Q: The target is small ribosomal subunit protein uS10: MAFVTKLTFQSGDKAVLDRVVDDLKQFVERKGAECRGPHSDQPKQVSVPQYRTLQPGDQFSSWSYPVYTRRLEIHGADQIAREVGLKEFPDSVHLEIEVEQKKPLGHRR

The starting minibinder is: GNYSDAKIRITDLRGNRAYLEYDADGRPYGVVEKDGRVVRVFPNLPLRTSEDLAATISLFFDALEELNQ

Co-folded model of the target and the binder:
Amino acid sequence: MAFVTKLTFQSGDKAVLDRVVDDLKQFVERKGAECRGPHSDQPKQVSVPQYRTLQPGDQFSSWSYPVYTRRLEIHGADQIAREVGLKEFPDSVHLEIEVEQKKPLGHRR
Amino acid sequence: GNYSDAKIRITDLRGNRAYLEYDADGRPYGVVEKDGRVVRVFPNLPLRTSEDLAATISLFFDALEELNQ
């Protein structure tokens, strides 16, 4: 059986995000899995209205901050996804996990 | 859909699915679907720690493996 585990990491902290993703990639490769990526999505700008104590004539434009996304794709046995679940990630990093079973090569039907 | 929006989701070759859902109170539970039918529901999943996440993933794989035997 072969599985593909797709990981999506998101954070506003680019330095932390890149460290976490690089460390995980090295971890899974040391376990013998094929790891593709990291793939970087275009940063998504999240807009937040700027706000102060209101006085006559005070007006501030909205400000925004980037949210970065990194994707890894791991090919191997399903136990790799379980081992990824054991990793501790900083609170600033959001993780989504999708696992999909692959069909064997050479199947003709 | 609930599966496609799940933060943890697994699909096997036969189309069976295991995925995370949250109830109205925000409590996580697991769902296993086969042929469009719910086969197992895992109420009160603990998702507070990384150890709980690993246990949840393992539970989902085990449930799917049992369905494929």

Where do they meet?

A: All structures and binding effects here are computed, not measured. The binder's first strand pairs with the target strand around I97 to Q101, while its first helix lies against the target helix spanning D78 to L86 and the loop beyond.

Q: The first step makes the binder replacements G1→D, S50→A and S58→D. G1 has no lasting contact, S50 rests on target E88, and S58 grazes target R82. What's the likely effect?

A: Likely a large loss in binding, so the start remains the running best. No reliable complex emerges, and the three effects can't be separated.

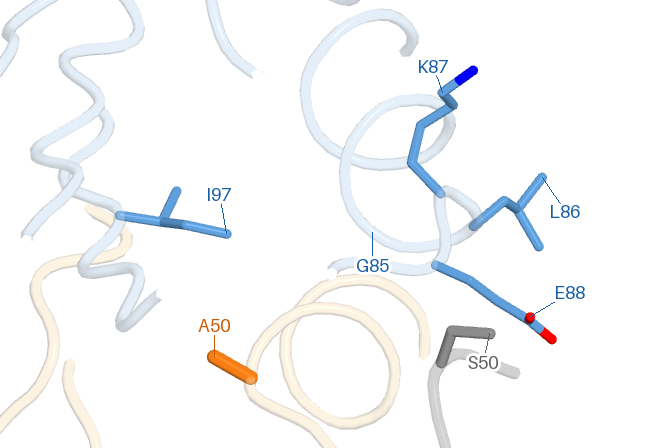
S50→A on the earlier pose near target E88, with the old side chain gray, the new one orange and target residues blue. Each close-up shows one of several predicted models, with close polar atoms joined by dashes; the discussion ignores those that don't recur across predictions.

Q: L13 lies against target Q101, K102 and K103. Hypothetically, would L13→A make binding worse or better?

A: Much better, by prediction, and it becomes the running best. A13 keeps the packing and backbone hydrogen bond with target Q101 but leaves both lysines. Binder N2, D5 and S58 gain hydrogen bonds to target D91, H94 and R82, respectively. Perhaps the smaller side chain lets the whole binder settle more comfortably.

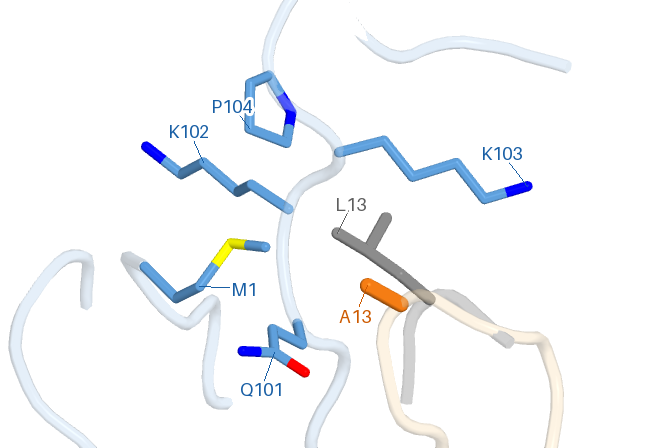
L13→A beside target Q101, K102 and K103.

Q: A54 touches target G85 and L86, S58 hydrogen-bonds to target R82, and F61 nestles among target F3, D78, A81, R82 and V99. Will the target be bound less tightly after A54→R, S58→A and F61→A?

A: Yes, far less tightly, the prediction says, with no convincing placement. Losing the phenyl ring plausibly leaves a cavity, though the other replacements may contribute.

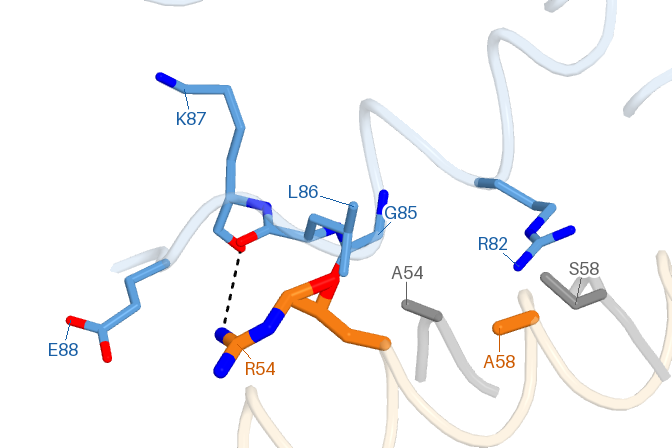
A54→R and S58→A near target R82, G85 and L86.

Q: G1's backbone now hydrogen-bonds to target D91. Does G1→L disrupt association?

A: Yes, predicted association is disrupted. L1 touches target F89, H94 and L95 and adds backbone bonds, but binder N2 and S58 lose their hydrogen bonds. The local gain may come at the cost of fit elsewhere.

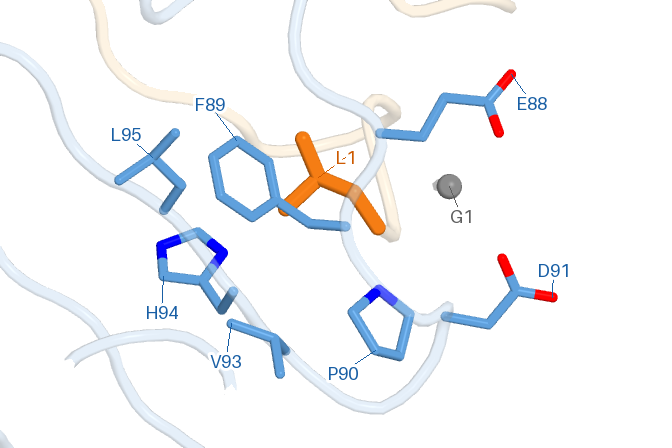
G1→L near target F89, D91, H94 and L95.

Q: K7 and R9 pair with the target strand's backbone and form salt bridges to its E96 and E98. What's the likely effect of K7→P with R9→S?

A: Likely a large loss, with no dependable complex. Proline lacks the amide hydrogen used in strand pairing, which makes it the main suspect.

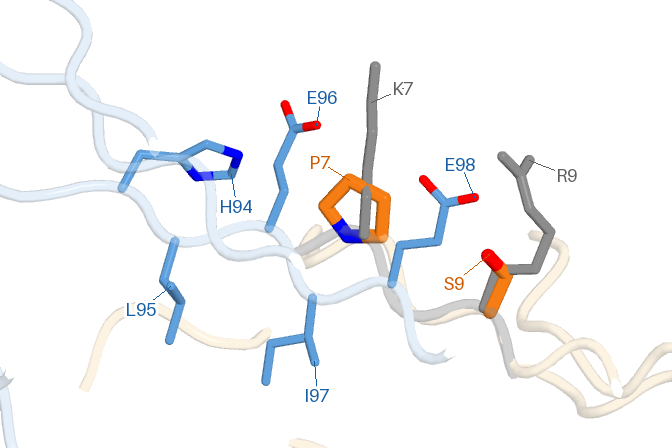
K7→P and R9→S opposite target E96, I97 and E98.

Q: G1 bonds to target D91, I10 touches target V99, and L53 covers target G85. Would G1→A, I10→T and L53→G make binding worse or better?

A: Much worse in the prediction, and the binder's position becomes uncertain. Two hydrophobic contacts probably weaken, and glycine may loosen the helix.

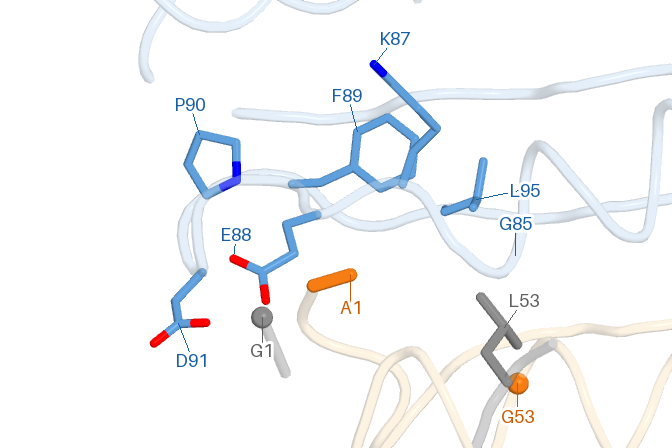
G1→A and L53→G near target G85, F89 and D91.

Q: N2 touches target D91, and R9 has its salt bridge to target E98. Will the target be bound less tightly after N2→D and R9→S?

A: No, more tightly, as modelled, so both join L13→A in the running best. D2 keeps a backbone bond to target D91, and S9 still pairs with target I97 and V99. The salt bridge seems dispensable, although the contacts don't explain the gain.

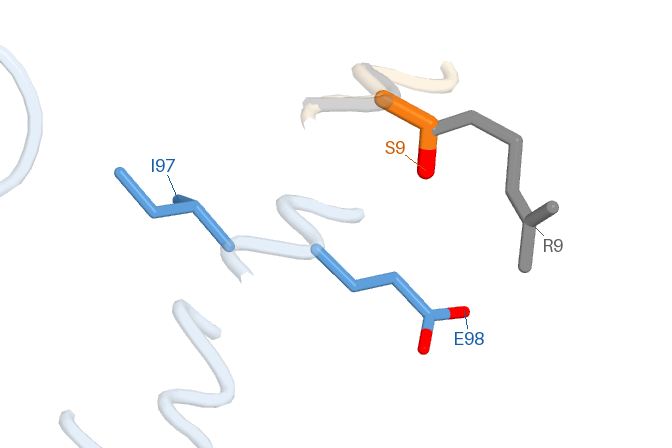
R9→S beside target I97 and E98.

Q: S58 hydrogen-bonds to target R82. Does S58→D disrupt association?

A: Yes, computed association weakens. D58 forms a salt bridge with target R82, but binder D2 and Y3 lose their bonds to target D91 and F89. The new charge pair may draw the binder away from that loop.

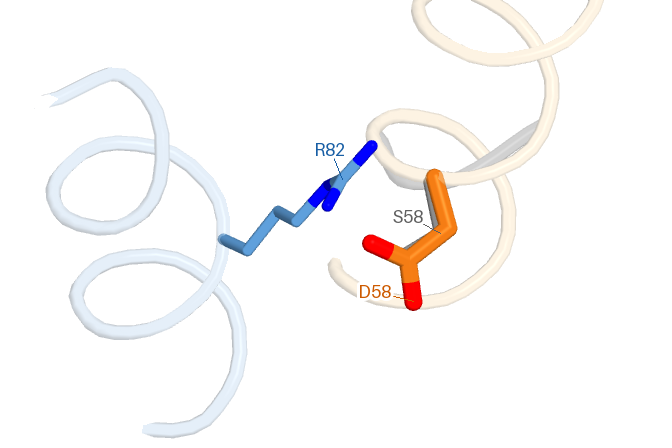
S58→D beside target R82.

Q: G1 now bonds to target E88 and F89, K7 pairs with target L95 and I97, and A13 holds target Q101. What's the likely effect of G1→D, K7→R and A13→P?

A: Likely a steep drop in binding. There is no trustworthy complex to inspect, but proline may distort the backbone that meets target Q101.

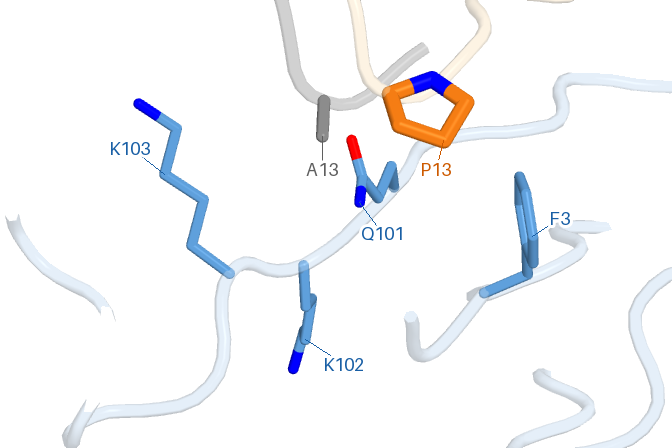
A13→P near target Q101, K102 and K103.

Q: I8 only brushes target I97, and A54 sits on target G85 and L86. Hypothetically, is binding worse or better with I8→P and A54→I?

A: It is predicted to be much worse, with no clear docking. A proline within the pairing strand could break its geometry, so I54 can't be judged separately.

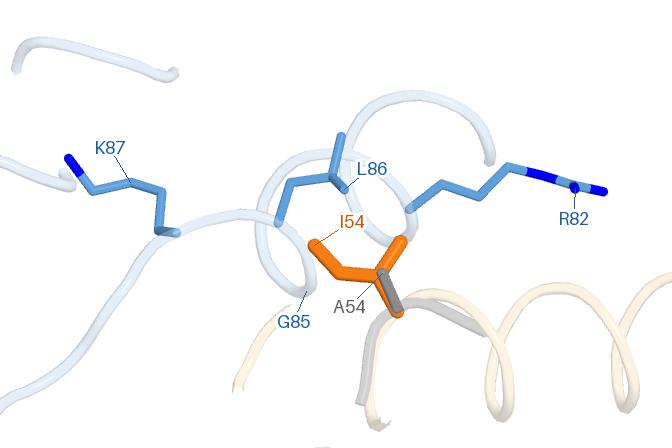
A54→I on the earlier pose, near target G85 and L86.

Q: S50 touches and hydrogen-bonds to target E88. Will the target be bound less tightly after S50→R?

A: Yes, predicted binding is far weaker. R50 touches target E88 without a hydrogen bond or salt bridge, and binder D2 and Y3 lose their bonds to the target loop. Arginine may be too long here, despite its complementary charge.

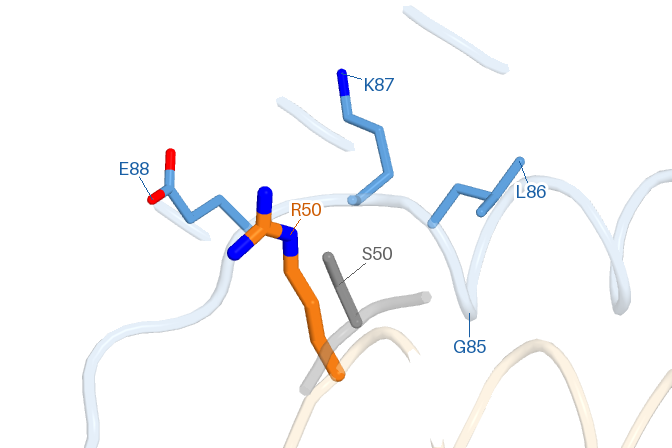
S50→R beside target K87 and E88.

Q: I8 skims target I97, T11 pairs with target V99 and Q101, and I57 leans on target R82. Do I8→R, T11→S and I57→D disrupt association?

A: Yes, severely in the prediction, which finds no settled arrangement. Putting charges in place of two isoleucines probably spoils hydrophobic packing.

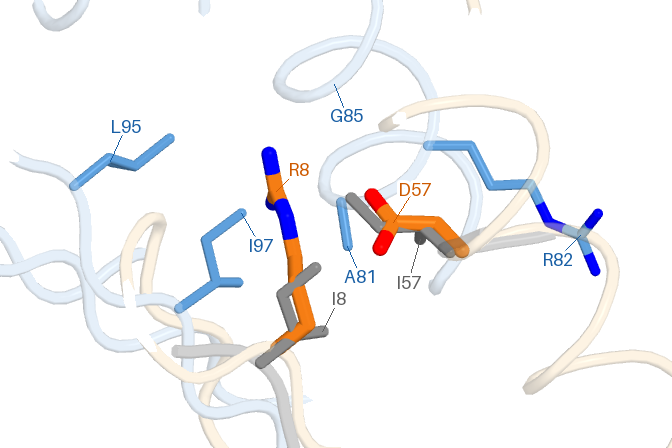
I57→D and I8→R on the earlier pose, near target R82 and I97.

Q: I57 meets target R82, and F61 fills the space between the target's helix and strands. What's the likely effect of I57→N with F61→Y?

A: Likely a large loss, without a credible complex. Both add polar groups that may be costly to bury, and either could be responsible.

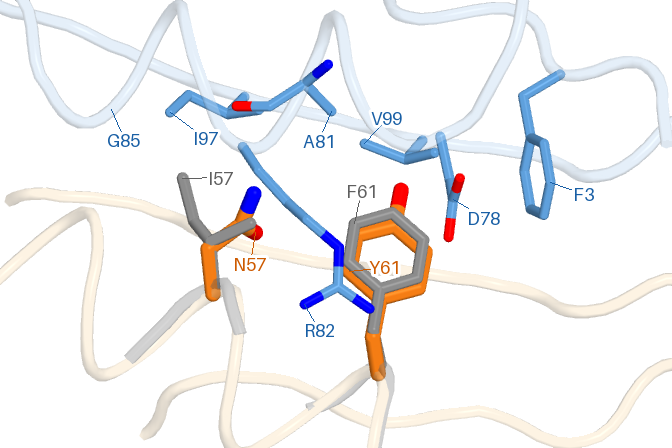
F61→Y and I57→N on the earlier pose, near target F3, R82 and V99.

Q: A6 grazes target H94 and L95, I8 grazes target I97, and A54 contacts target G85 and L86. Would A6→W, I8→W and A54→D make binding worse or better?

A: Much worse, as computed, with no reliable placement. Two tryptophans may crowd the strand, and aspartate may suit the nonpolar helix patch poorly.

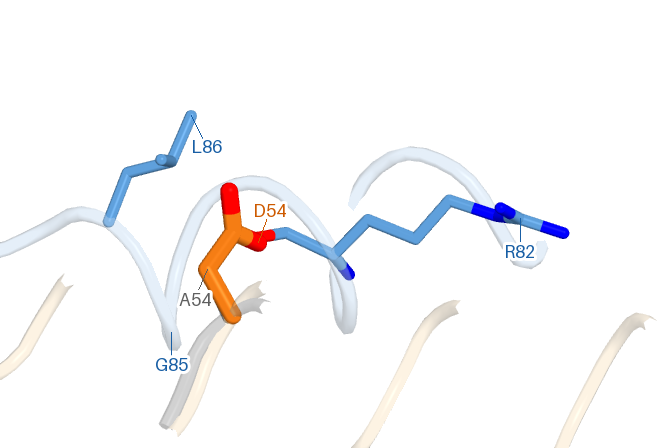
A54→D on the earlier pose, near target R82, G85 and L86.

Q: G1 bonds to target E88 and F89, while K7 and S9 pair with the target strand. Will binding be less tight after G1→D, K7→R and S9→R?

A: Yes, it is expected to be less tight. Strand pairing survives and R7 gains a salt bridge to target E96, but D1 loses steady contact and D2 its bond to target D91. Loosening the binder's N-terminus may outweigh the added bridge.

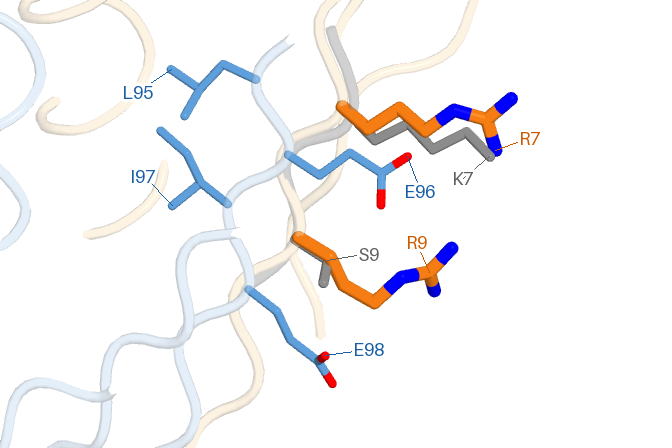
K7→R and S9→R opposite target E96 and E98.

Q: D5 hydrogen-bonds to target H94, K7 lies along target L95 to I97, and I8 makes only slight contact. Do D5→S, K7→Q and I8→S disrupt association?

A: Yes, modelled association suffers greatly, leaving no well-defined complex. Serine at position 8 might undermine the binder's own packing, but nothing isolates that effect.

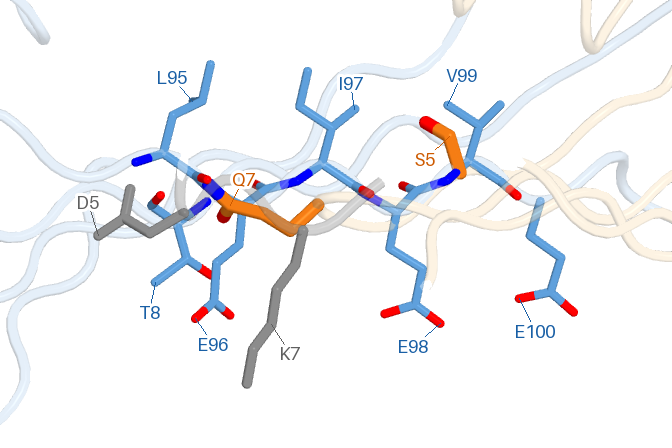
K7→Q and D5→S on the earlier pose, near target L95, E96 and I97.

Q: Given how lightly I8 touches target I97, what's the likely effect of I8→Y alone?

A: Likely a large loss. Y8 packs against target I97 and V99, and binder A13 reaches target K103, so lost contacts don't explain it. The larger ring may strain the fit around the strand.

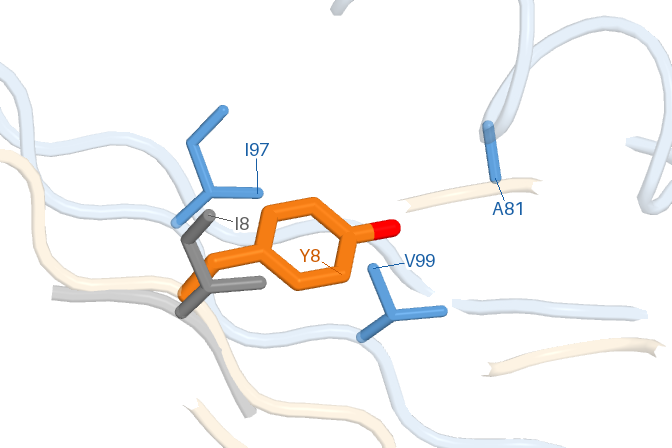
I8→Y near target A81, I97 and V99.

Q: T11 pairs with target V99 and Q101, A13 bonds to target Q101, and E65 sits near the like-charged target D78. Would T11→M, A13→L and E65→H make binding worse or better?

A: Much worse, by prediction. M11 reaches target E100 and L13 target K103, but position 13 loses its hydrogen bond. Binder D62 also loses its salt bridge to target R82, and S50 its packing against target E88. These losses may outweigh any relief of repulsion.

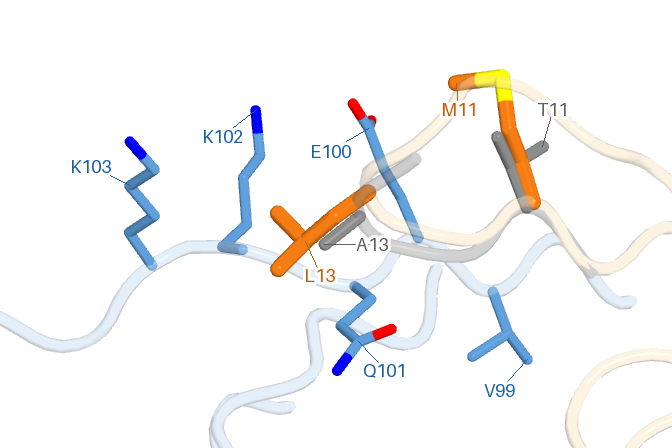
A13→L and T11→M along target V99 to K103.

Q: D2 bonds to target D91, R40 has no lasting target contact, and A54 rests on target G85 and L86. Do D2→N, R40→D and A54→Y disrupt association?

A: No, predicted association is promoted, making this the running best. Y54 spans target R82, G85 and L86, N2 packs against target D91, and binder L53 reaches target F89, though S50 no longer packs against target E88. Tyrosine may cover the helix more fully, but the credit can't be assigned to one replacement.

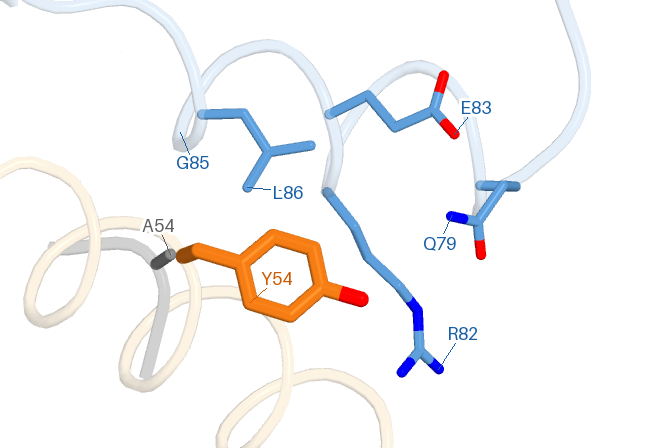
A54→Y beside target R82, G85 and L86.

Q: Which design is best overall?

A: That one, which carries R9→S, L13→A, R40→D and A54→Y and is predicted to bind far better than the start: GNYSDAKISITDARGNRAYLEYDADGRPYGVVEKDGRVVDVFPNLPLRTSEDLYATISLFFDALEELNQ

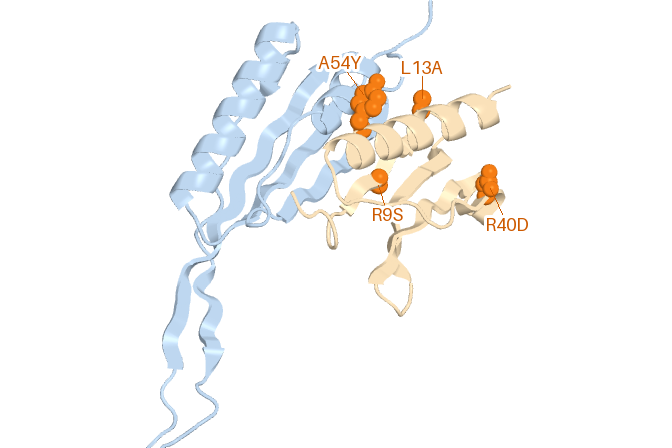
The final complex, with the target pale blue, the binder pale orange and side chains that differ from the start as orange spheres.

Q: What does this target want from a binder?

A: The predictions favor a strand whose backbone at positions 7, 9 and 11 pairs with target L95 to Q101, with isoleucine kept at 8 and a small alanine at 13. On the binder helix, they favor hydrophobic or aromatic L53, Y54, I57 and F61, with D62 bridging to target R82 and serines kept at 50 and 58. Binder N2, Y3 and D5 hold target D91, F89 and H94.

They argue against a large ring at 8, arginine at 50, leucine at 1 and, less certainly, proline in or beside the strand and polar residues on the hydrophobic helix face. Extra contacts or salt bridges bring no predicted benefit in designs that lose existing hydrogen bonds to the target loop.